# Fitting a minibinder to an acidic, aromatic site on a DUF7716 protein

This site on a DUF7716 domain-containing protein from Gammaproteobacteria posed a mixed chemical problem. Its many aspartates and glutamates, costly to strip of water without polar partners, lay among aromatic rings that invited burial.

Target sequence: MDLESKRLDWWINNLKTMPRDIWLWVWQEANSLQPDTRCFAVDDGIDLSPEEQDQREVDLENSDLMCFFHKDQLEDIEQNLKAQKKDYDQRDLYAAINYYWKNDAFINLGSV

Starting 64-residue minibinder: MSEEKQKLKREVYRAYKKMSPEEQAEFEREVEEIQERLVREGLIPPGAFIKDIAAIIVYIAARQ

The two are predicted to dock like this:
Amino acid sequence: MDLESKRLDWWINNLKTMPRDIWLWVWQEANSLQPDTRCFAVDDGIDLSPEEQDQREVDLENSDLMCFFHKDQLEDIEQNLKAQKKDYDQRDLYAAINYYWKNDAFINLGSV
Amino acid sequence: MSEEKQKLKREVYRAYKKMSPEEQAEFEREVEEIQERLVREGLIPPGAFIKDIAAIIVYIAARQ
């Protein structure tokens, strides 16, 4: 299975110019998401049957990958962060990304 | 399990993407109403992404 892979920071910097929906997958051994984390782009597969989707995802998991975010989720995380802190930096962004990954919720900077 | 929830999120996303813009807006309004109730009741944290909330609702309902 040949997948396009780039660093997470590359995907974040290019989200707005991508013409199609993708899911980002990472190695199952990943325990945090960092700028240099290698992420594999998998097409949404909207036209595949449920059985074809299931088989494709099984094949990815058997290749030691796990799905973490749709590109829209990354865009929404950044937009939520910007609304809380206009001048956020990369450290702030990756804290927000990892918070979402662990909690299924946007980070709240006012609670810290 | 986390894999089960992630699979539901992908399924909800694909269904959402097949909706017309009007259907998408109505879906989002319906999910927002449920999200607000569940947050008020302390059942989910605030700030979840709306498609994630829909998948969480389906996951919880399927386990009942």

The binder initially engaged the site through helix 1, a loop and helix 3. Each trial mutated the best design so far, the incumbent. All structures and changes in binding were computed predictions, unconfirmed by measurement.

## Trial 1

When p.Lys5Glu and p.Asp52Pro were introduced into the starting design, predicted binding weakened. Binder Lys5, in helix 1, had formed a salt bridge with target Asp104, while Asp52, in helix 3, had hydrogen-bonded to target Gln73 and Tyr100. The variant could not be placed reliably, but charge repulsion and proline's inability to replace those bonds were plausible costs.

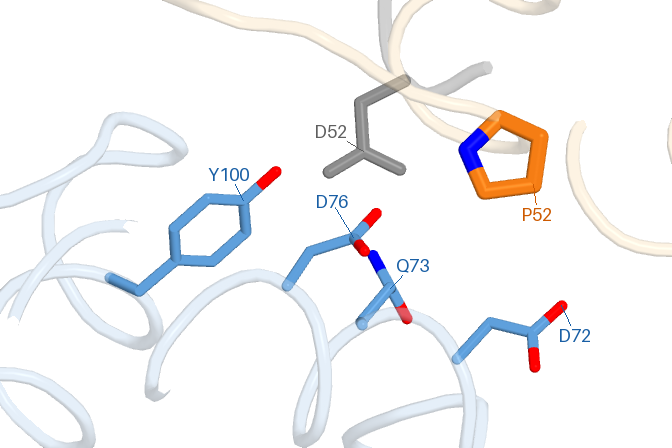
The p.Asp52Pro variant laid onto the earlier pose, with the old side chain gray, the new one orange, and target Asp72, Gln73, Asp76 and Tyr100 blue. Only one of the repeated predictions is pictured each time, with dashes for its possible hydrogen bonds; only those that persist from model to model count as bonds in the text.

## Trial 2

The helix 1 pair p.Tyr13Ala and p.Lys18Leu appeared detrimental to modelled binding. Binder Tyr13 had rested against target Trp23 and His70, and Lys18 against target Ile46. No dependable complex emerged, so the loss of aromatic packing was only a suspected cause.

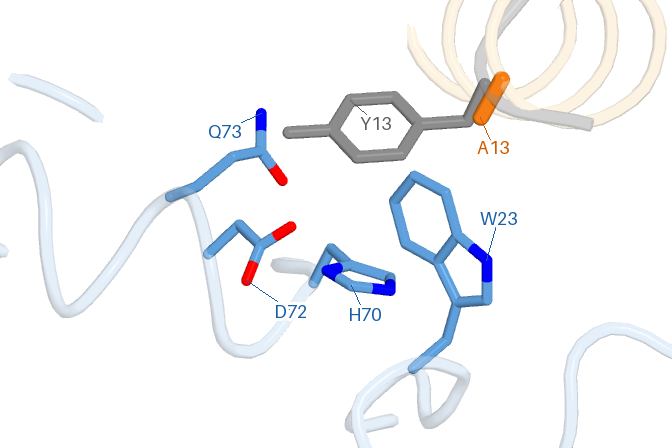
The p.Tyr13Ala mutation beside target Trp23, His70, Asp72 and Gln73.

## Trial 3

Predicted binding after p.Lys7Arg and p.Ala48Gln was worse than the incumbent's. Binder Lys7 had only grazed target Glu57, and Ala48, in the loop, had brushed target Tyr100, Asp104 and Ala105. Such marginal contacts did not explain the result, and the variant's placement was uncertain.

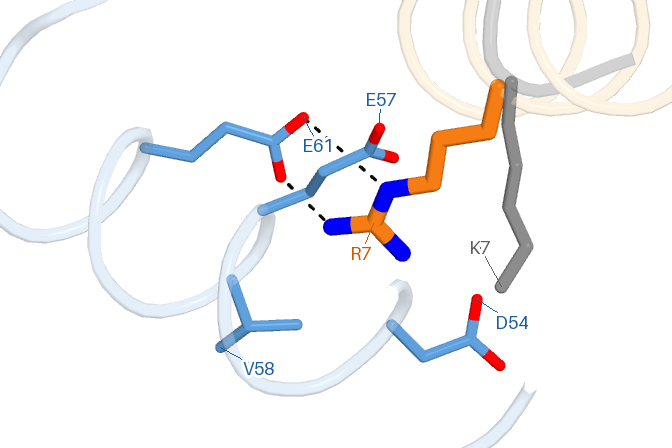
The p.Lys7Arg mutation with target Asp54, Glu57, Val58 and Glu61.

## Trial 4

With p.Met1Pro and p.Glu3Arg applied, computed binding went up, and this variant became the incumbent. At the binder's N-terminus, Met1 had lacked a steady partner, whereas Pro1 lay against target Trp101. Binder Glu3 had sat near the like charge of target Glu61, with which Arg3 now formed a salt bridge.

Binder Gln6 also gained hydrogen bonds to the backbone of target Cys67 and Phe68, and Lys7 paired with target Glu57. Ring packing and relief of repulsion may both have helped, but neither mutation was tested alone.

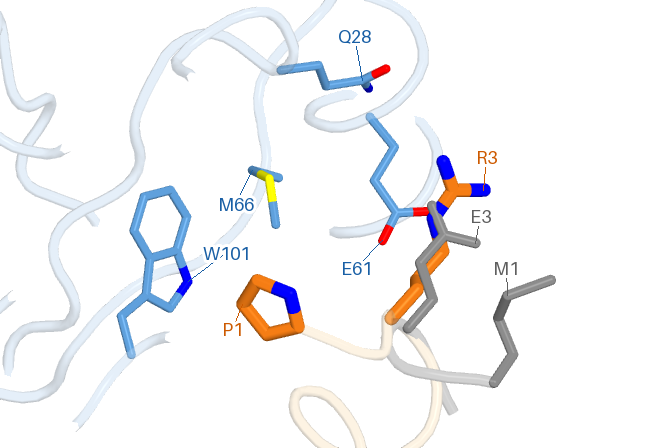
The p.Glu3Arg and p.Met1Pro mutations with target Gln28, Glu61, Met66 and Trp101.

## Trial 5

When p.Gln6Glu, p.Lys7Glu and p.Lys9Arg entered helix 1, predicted binding weakened greatly. Binder Gln6 had bonded to the target backbone, Lys7 to target Asp54 and Glu57, and Lys9 to target Asp104. The new contacts could not be established, but adding carboxylates opposite this acidic surface probably caused repulsion.

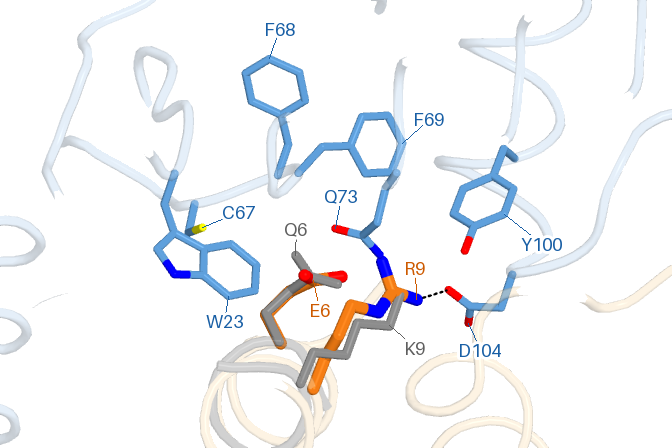
The p.Lys9Arg and p.Gln6Glu mutations with target Trp23, Cys67, Phe68 and Asp104.

## Trial 6

Together, p.Pro1Val, p.Lys9Phe and p.Ala48Tyr appeared highly detrimental to modelled binding. Binder Val1 still met target Trp101, adding a backbone hydrogen bond, while Tyr48 made only glancing contact. Binder Phe9 exchanged the salt bridge to target Asp104 for packing against Trp23 and Gln73. The pose shifted and binder Gln6 lost its bond to target Cys67, suggesting that the new packing did not repay the polar losses.

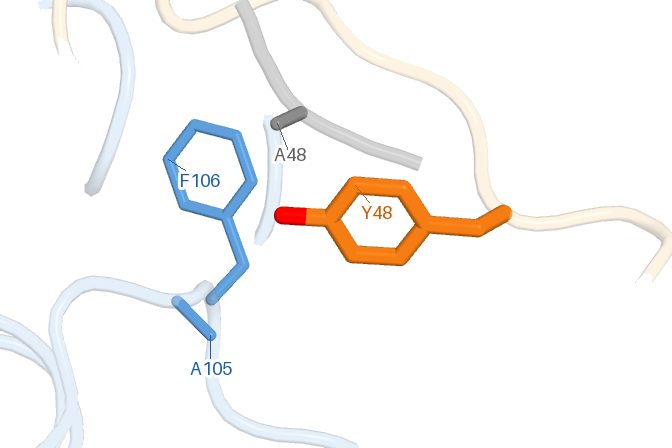
The p.Ala48Tyr mutation near target Ala105 and Phe106, with the old binder laid onto the new pose.

## Trial 7

Computed binding after p.Pro1Trp and p.Lys18Trp was poorer than the incumbent's. Binder Trp1 kept contact with target Trp101 and reached Met66 and the Cys67 backbone, while binder Trp18 covered target Ile46 as lysine had. Binder Arg14, however, gave up target Gln53 and Glu57 for the backbone of target Leu48, so the cost may have been indirect.

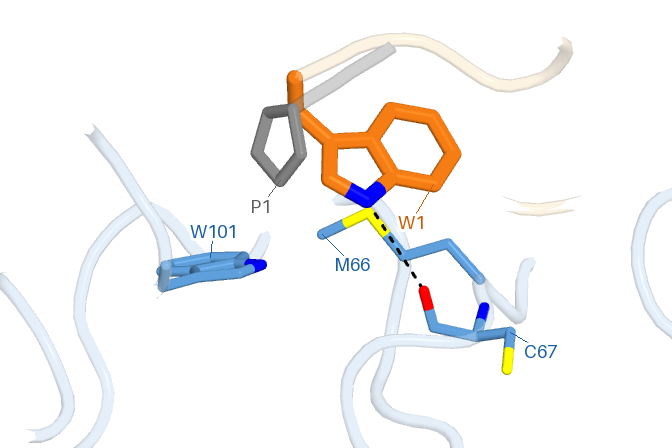
The p.Pro1Trp mutation with target Met66, Cys67 and Trp101.

## Trial 8

With p.Asp52Glu alone applied, predicted binding fell sharply. Binder Glu52 still hydrogen-bonded to target Gln73 and Tyr100, but no longer packed against Gln73 and brought its charge near target Asp104. The binder's loop lost contacts with target Ala105 and Phe106, and its Lys7 parted from target Glu57. An extra methylene apparently made this acid too long for its niche.

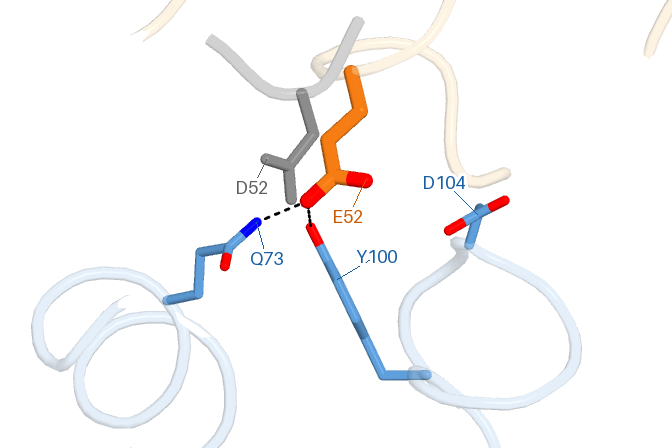
The p.Asp52Glu mutation with target Gln73, Tyr100 and Asp104.

## Trial 9

When p.Gln6Tyr and p.Tyr13His were introduced, modelled binding was much weakened. Binder Tyr6 lay against target Cys67 and Phe68 without the backbone hydrogen bonds that glutamine's amide had supplied. Binder His13 retained target Trp23 and His70, hydrogen-bonding to the latter, but lost Gln73. Either exchange could have been responsible.

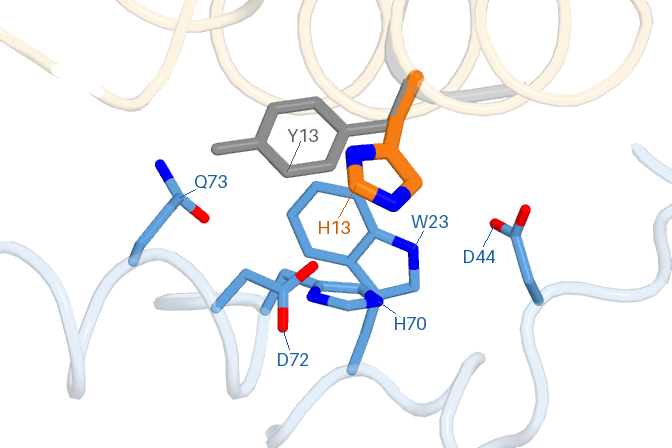
The p.Tyr13His mutation with target Trp23, His70 and Gln73.

## Trial 10

The loop mutation p.Ala48Phe appeared strongly detrimental to predicted binding. The ring settled against target Ala105, which alanine had only skimmed, but binder Gln6 lost its bonds to the target backbone and Lys7 its bridge to target Glu57. Bulk in the loop seemed to disturb the seating of helix 1.

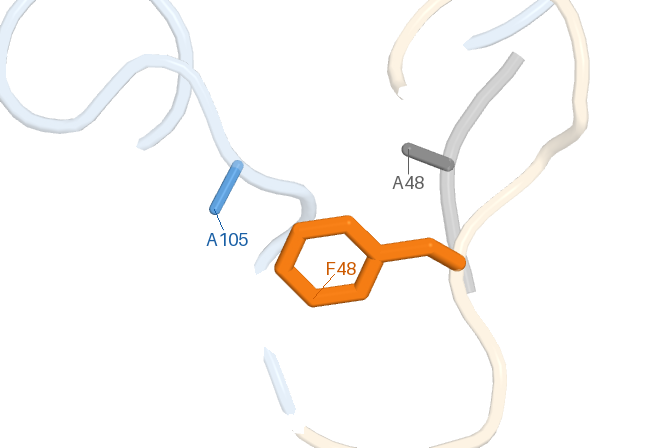
The p.Ala48Phe mutation beside target Ala105, with the old binder laid onto the new pose.

## Trial 11

Computed binding after p.Pro1Leu and p.Lys9Arg was far worse than the incumbent's. Binder Arg9 preserved the bridge to target Asp104 and added packing against Trp23. Binder Leu1, though, lost proline's hold on target Trp101, and Gln6 lost its bond to target Phe68, which suggested a loosened N-terminal end.

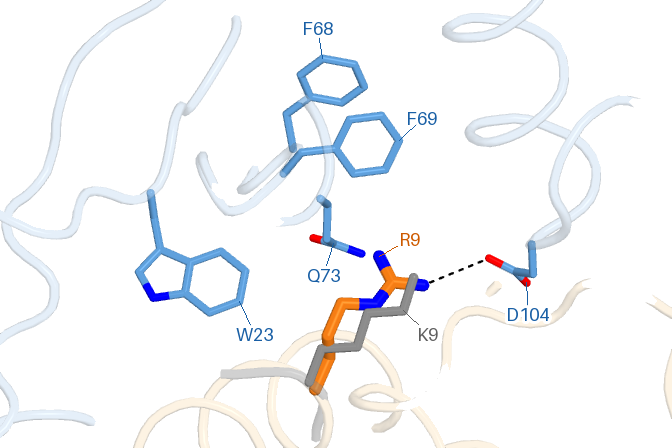
The p.Lys9Arg mutation with target Trp23, Phe68, Gln73 and Asp104.

## Trial 12

With p.Pro45Leu and p.Ala48Gly applied to the loop, predicted binding rose, and both were carried forward. Binder Leu45 covered target Asn103 as well as proline's old partner Ala105, while Gly48 stayed at the margin. Broader packing or a more pliable loop may have helped.

Binder Lys7 lost its bridge to target Glu57, and binder Gly47 its backbone bond to target Phe106. Both losses had also accompanied p.Asp52Glu, so neither was a reliable sign of a poorer design.

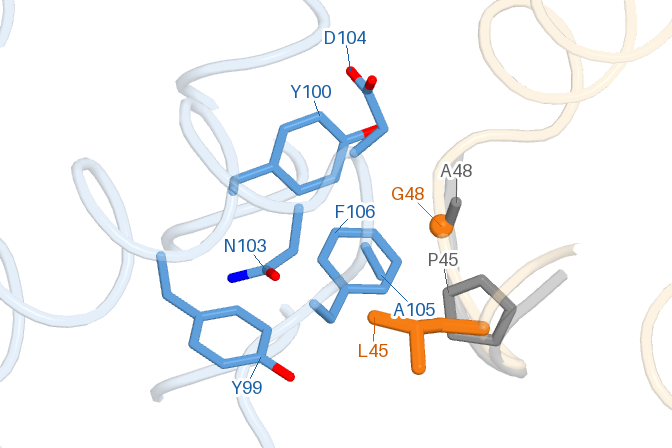
The p.Pro45Leu and p.Ala48Gly mutations with target Tyr100, Asn103, Ala105 and Phe106.

## Trial 13

When p.Lys17Asn and p.Leu45Tyr entered the new incumbent, modelled binding weakened. Binder Tyr45 kept leucine's partners. In helix 1, Lys17 had bridged target Asp21 and Asp44 and leaned on Ile46, whereas binder Asn17 offered only a hydrogen bond to Asp21. Removing a positive charge between those acids was a likely cost.

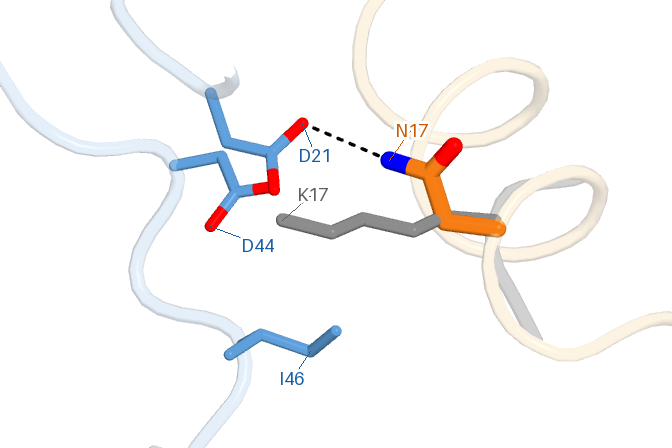
The p.Lys17Asn mutation with target Asp21, Asp44 and Ile46.

## Trial 14

The pair p.Lys18Met and p.Asp52Leu appeared severely detrimental to computed binding. No trustworthy pose was found. Methionine could in principle have replaced binder Lys18 against target Ile46, but leucine could not reproduce the aspartate's hydrogen bonds to target Gln73 and Tyr100, making it the likelier culprit.

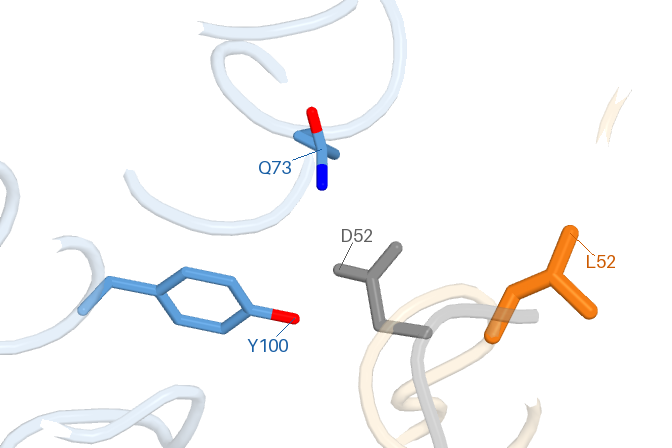
The p.Asp52Leu variant laid onto the earlier pose, beside target Gln73 and Tyr100.

## Trial 15

Predicted binding after p.Lys5Leu, p.Arg10Val and p.Asp52Leu was far below the incumbent's. Binder Arg10 had stretched across target Trp23, Trp25 and Cys67 while pairing with Glu57, suiting both sides of the site's chemistry. The mutations also removed the binder groups that bonded to target Asp104, Gln73 and Tyr100. The complex could not be modelled with confidence, nor the blame apportioned.

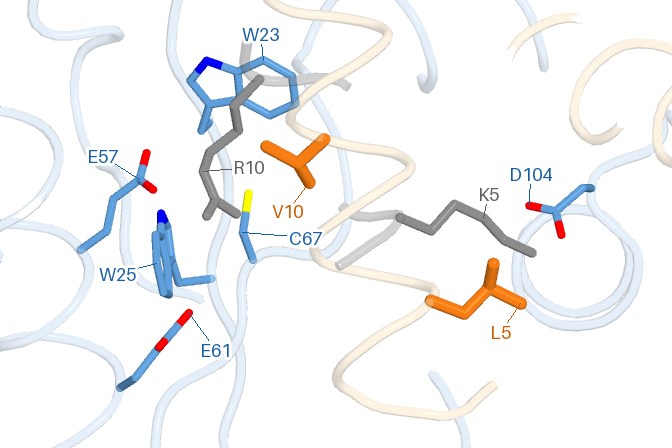
The p.Arg10Val and p.Lys5Leu mutations with target Trp23, Trp25, Glu57 and Asp104.

## Trial 16

With p.Lys7Arg and p.Tyr13Ser applied, modelled binding dropped steeply. Binder Arg7 lost lysine's bridge to target Asp54 and merely brushed Glu57. Binder Ser13 scarcely reached target Trp23, where tyrosine had covered Trp23, His70 and Gln73. As in trial 2, the result was consistent with a need for a large ring here.

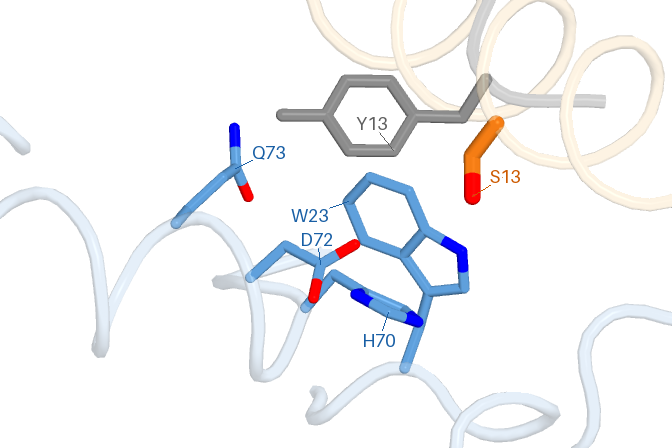
The p.Tyr13Ser mutation with target Trp23, His70, Asp72 and Gln73.

## Trial 17

When p.Phe49Asn alone was introduced, predicted binding improved, giving a new incumbent. The binder's loop had pressed Phe49 against target Asp72 and Asp76. Asparagine instead hydrogen-bonded to Asp76, while its backbone kept the bond to target Tyr100. An amide donor presumably suited these carboxylates better than a nonpolar ring.

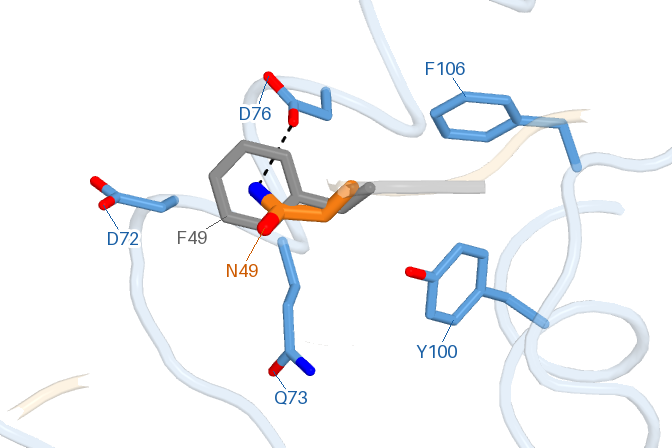
The p.Phe49Asn mutation with target Asp72, Asp76 and Tyr100.

## Trial 18

Together, p.Arg3Lys, p.Arg14Asn and p.Lys51Arg appeared beneficial to computed binding and were kept. In helix 3, binder Arg51 retained the salt bridge to target Asp72 and added packing against it. Binder Asn14 held the target's Asp44 backbone and Ile46 but relinquished Gln53 and Glu57, while binder Lys3 no longer bridged target Glu61.

Elsewhere, binder Pro1 and Gln6 gained packing against target Met66 and Cys67 respectively, and binder Lys17 lost its bridge to target Asp21. These mixed changes did not clearly explain the gain.

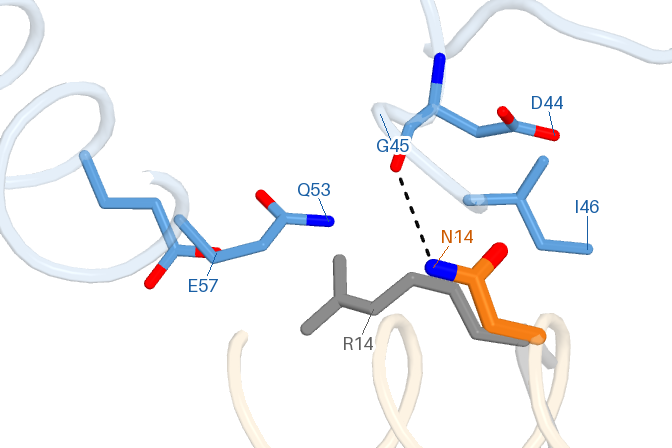
The p.Arg14Asn mutation with target Asp44, Ile46, Gln53 and Glu57.

## The resulting design and the site's preferences

The trial 18 design was the best overall, with a confidently modelled interface and far better predicted binding than the start. It carried p.Met1Pro, p.Glu3Lys, p.Arg14Asn, p.Pro45Leu, p.Ala48Gly, p.Phe49Asn and p.Lys51Arg.

Final sequence: PSKEKQKLKREVYNAYKKMSPEEQAEFEREVEEIQERLVREGLILPGGNIRDIAAIIVYIAARQ

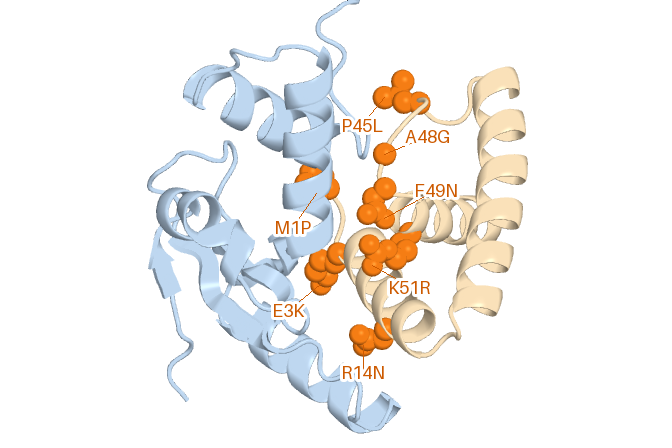
The final complex, with the target pale blue, the binder pale orange and side chains that differ from the start as orange spheres.

The predictions favored a basic face on binder helix 1: Lys5 and Lys9 toward target Asp104, Lys7 and Arg10 toward the target's Asp54 and Glu57 patch, and Lys17 toward target Asp44. Alongside these charges, they favored binder Pro1 against target Trp101, the Gln6 amide on the target backbone, and Tyr13 over target Trp23 and His70, although the evidence came from combined mutations.

Single mutations gave the firmest guidance: asparagine over phenylalanine at binder position 49, facing target Asp76; aspartate over glutamate at 52, facing target Gln73 and Tyr100; and a small residue over a bulky ring at 48. Binder Leu45 and Arg51 completed that side of the interface. The predictions disfavored designs that added acids to helix 1, shrank Tyr13, or traded salt bridges and hydrogen bonds for hydrophobic bulk.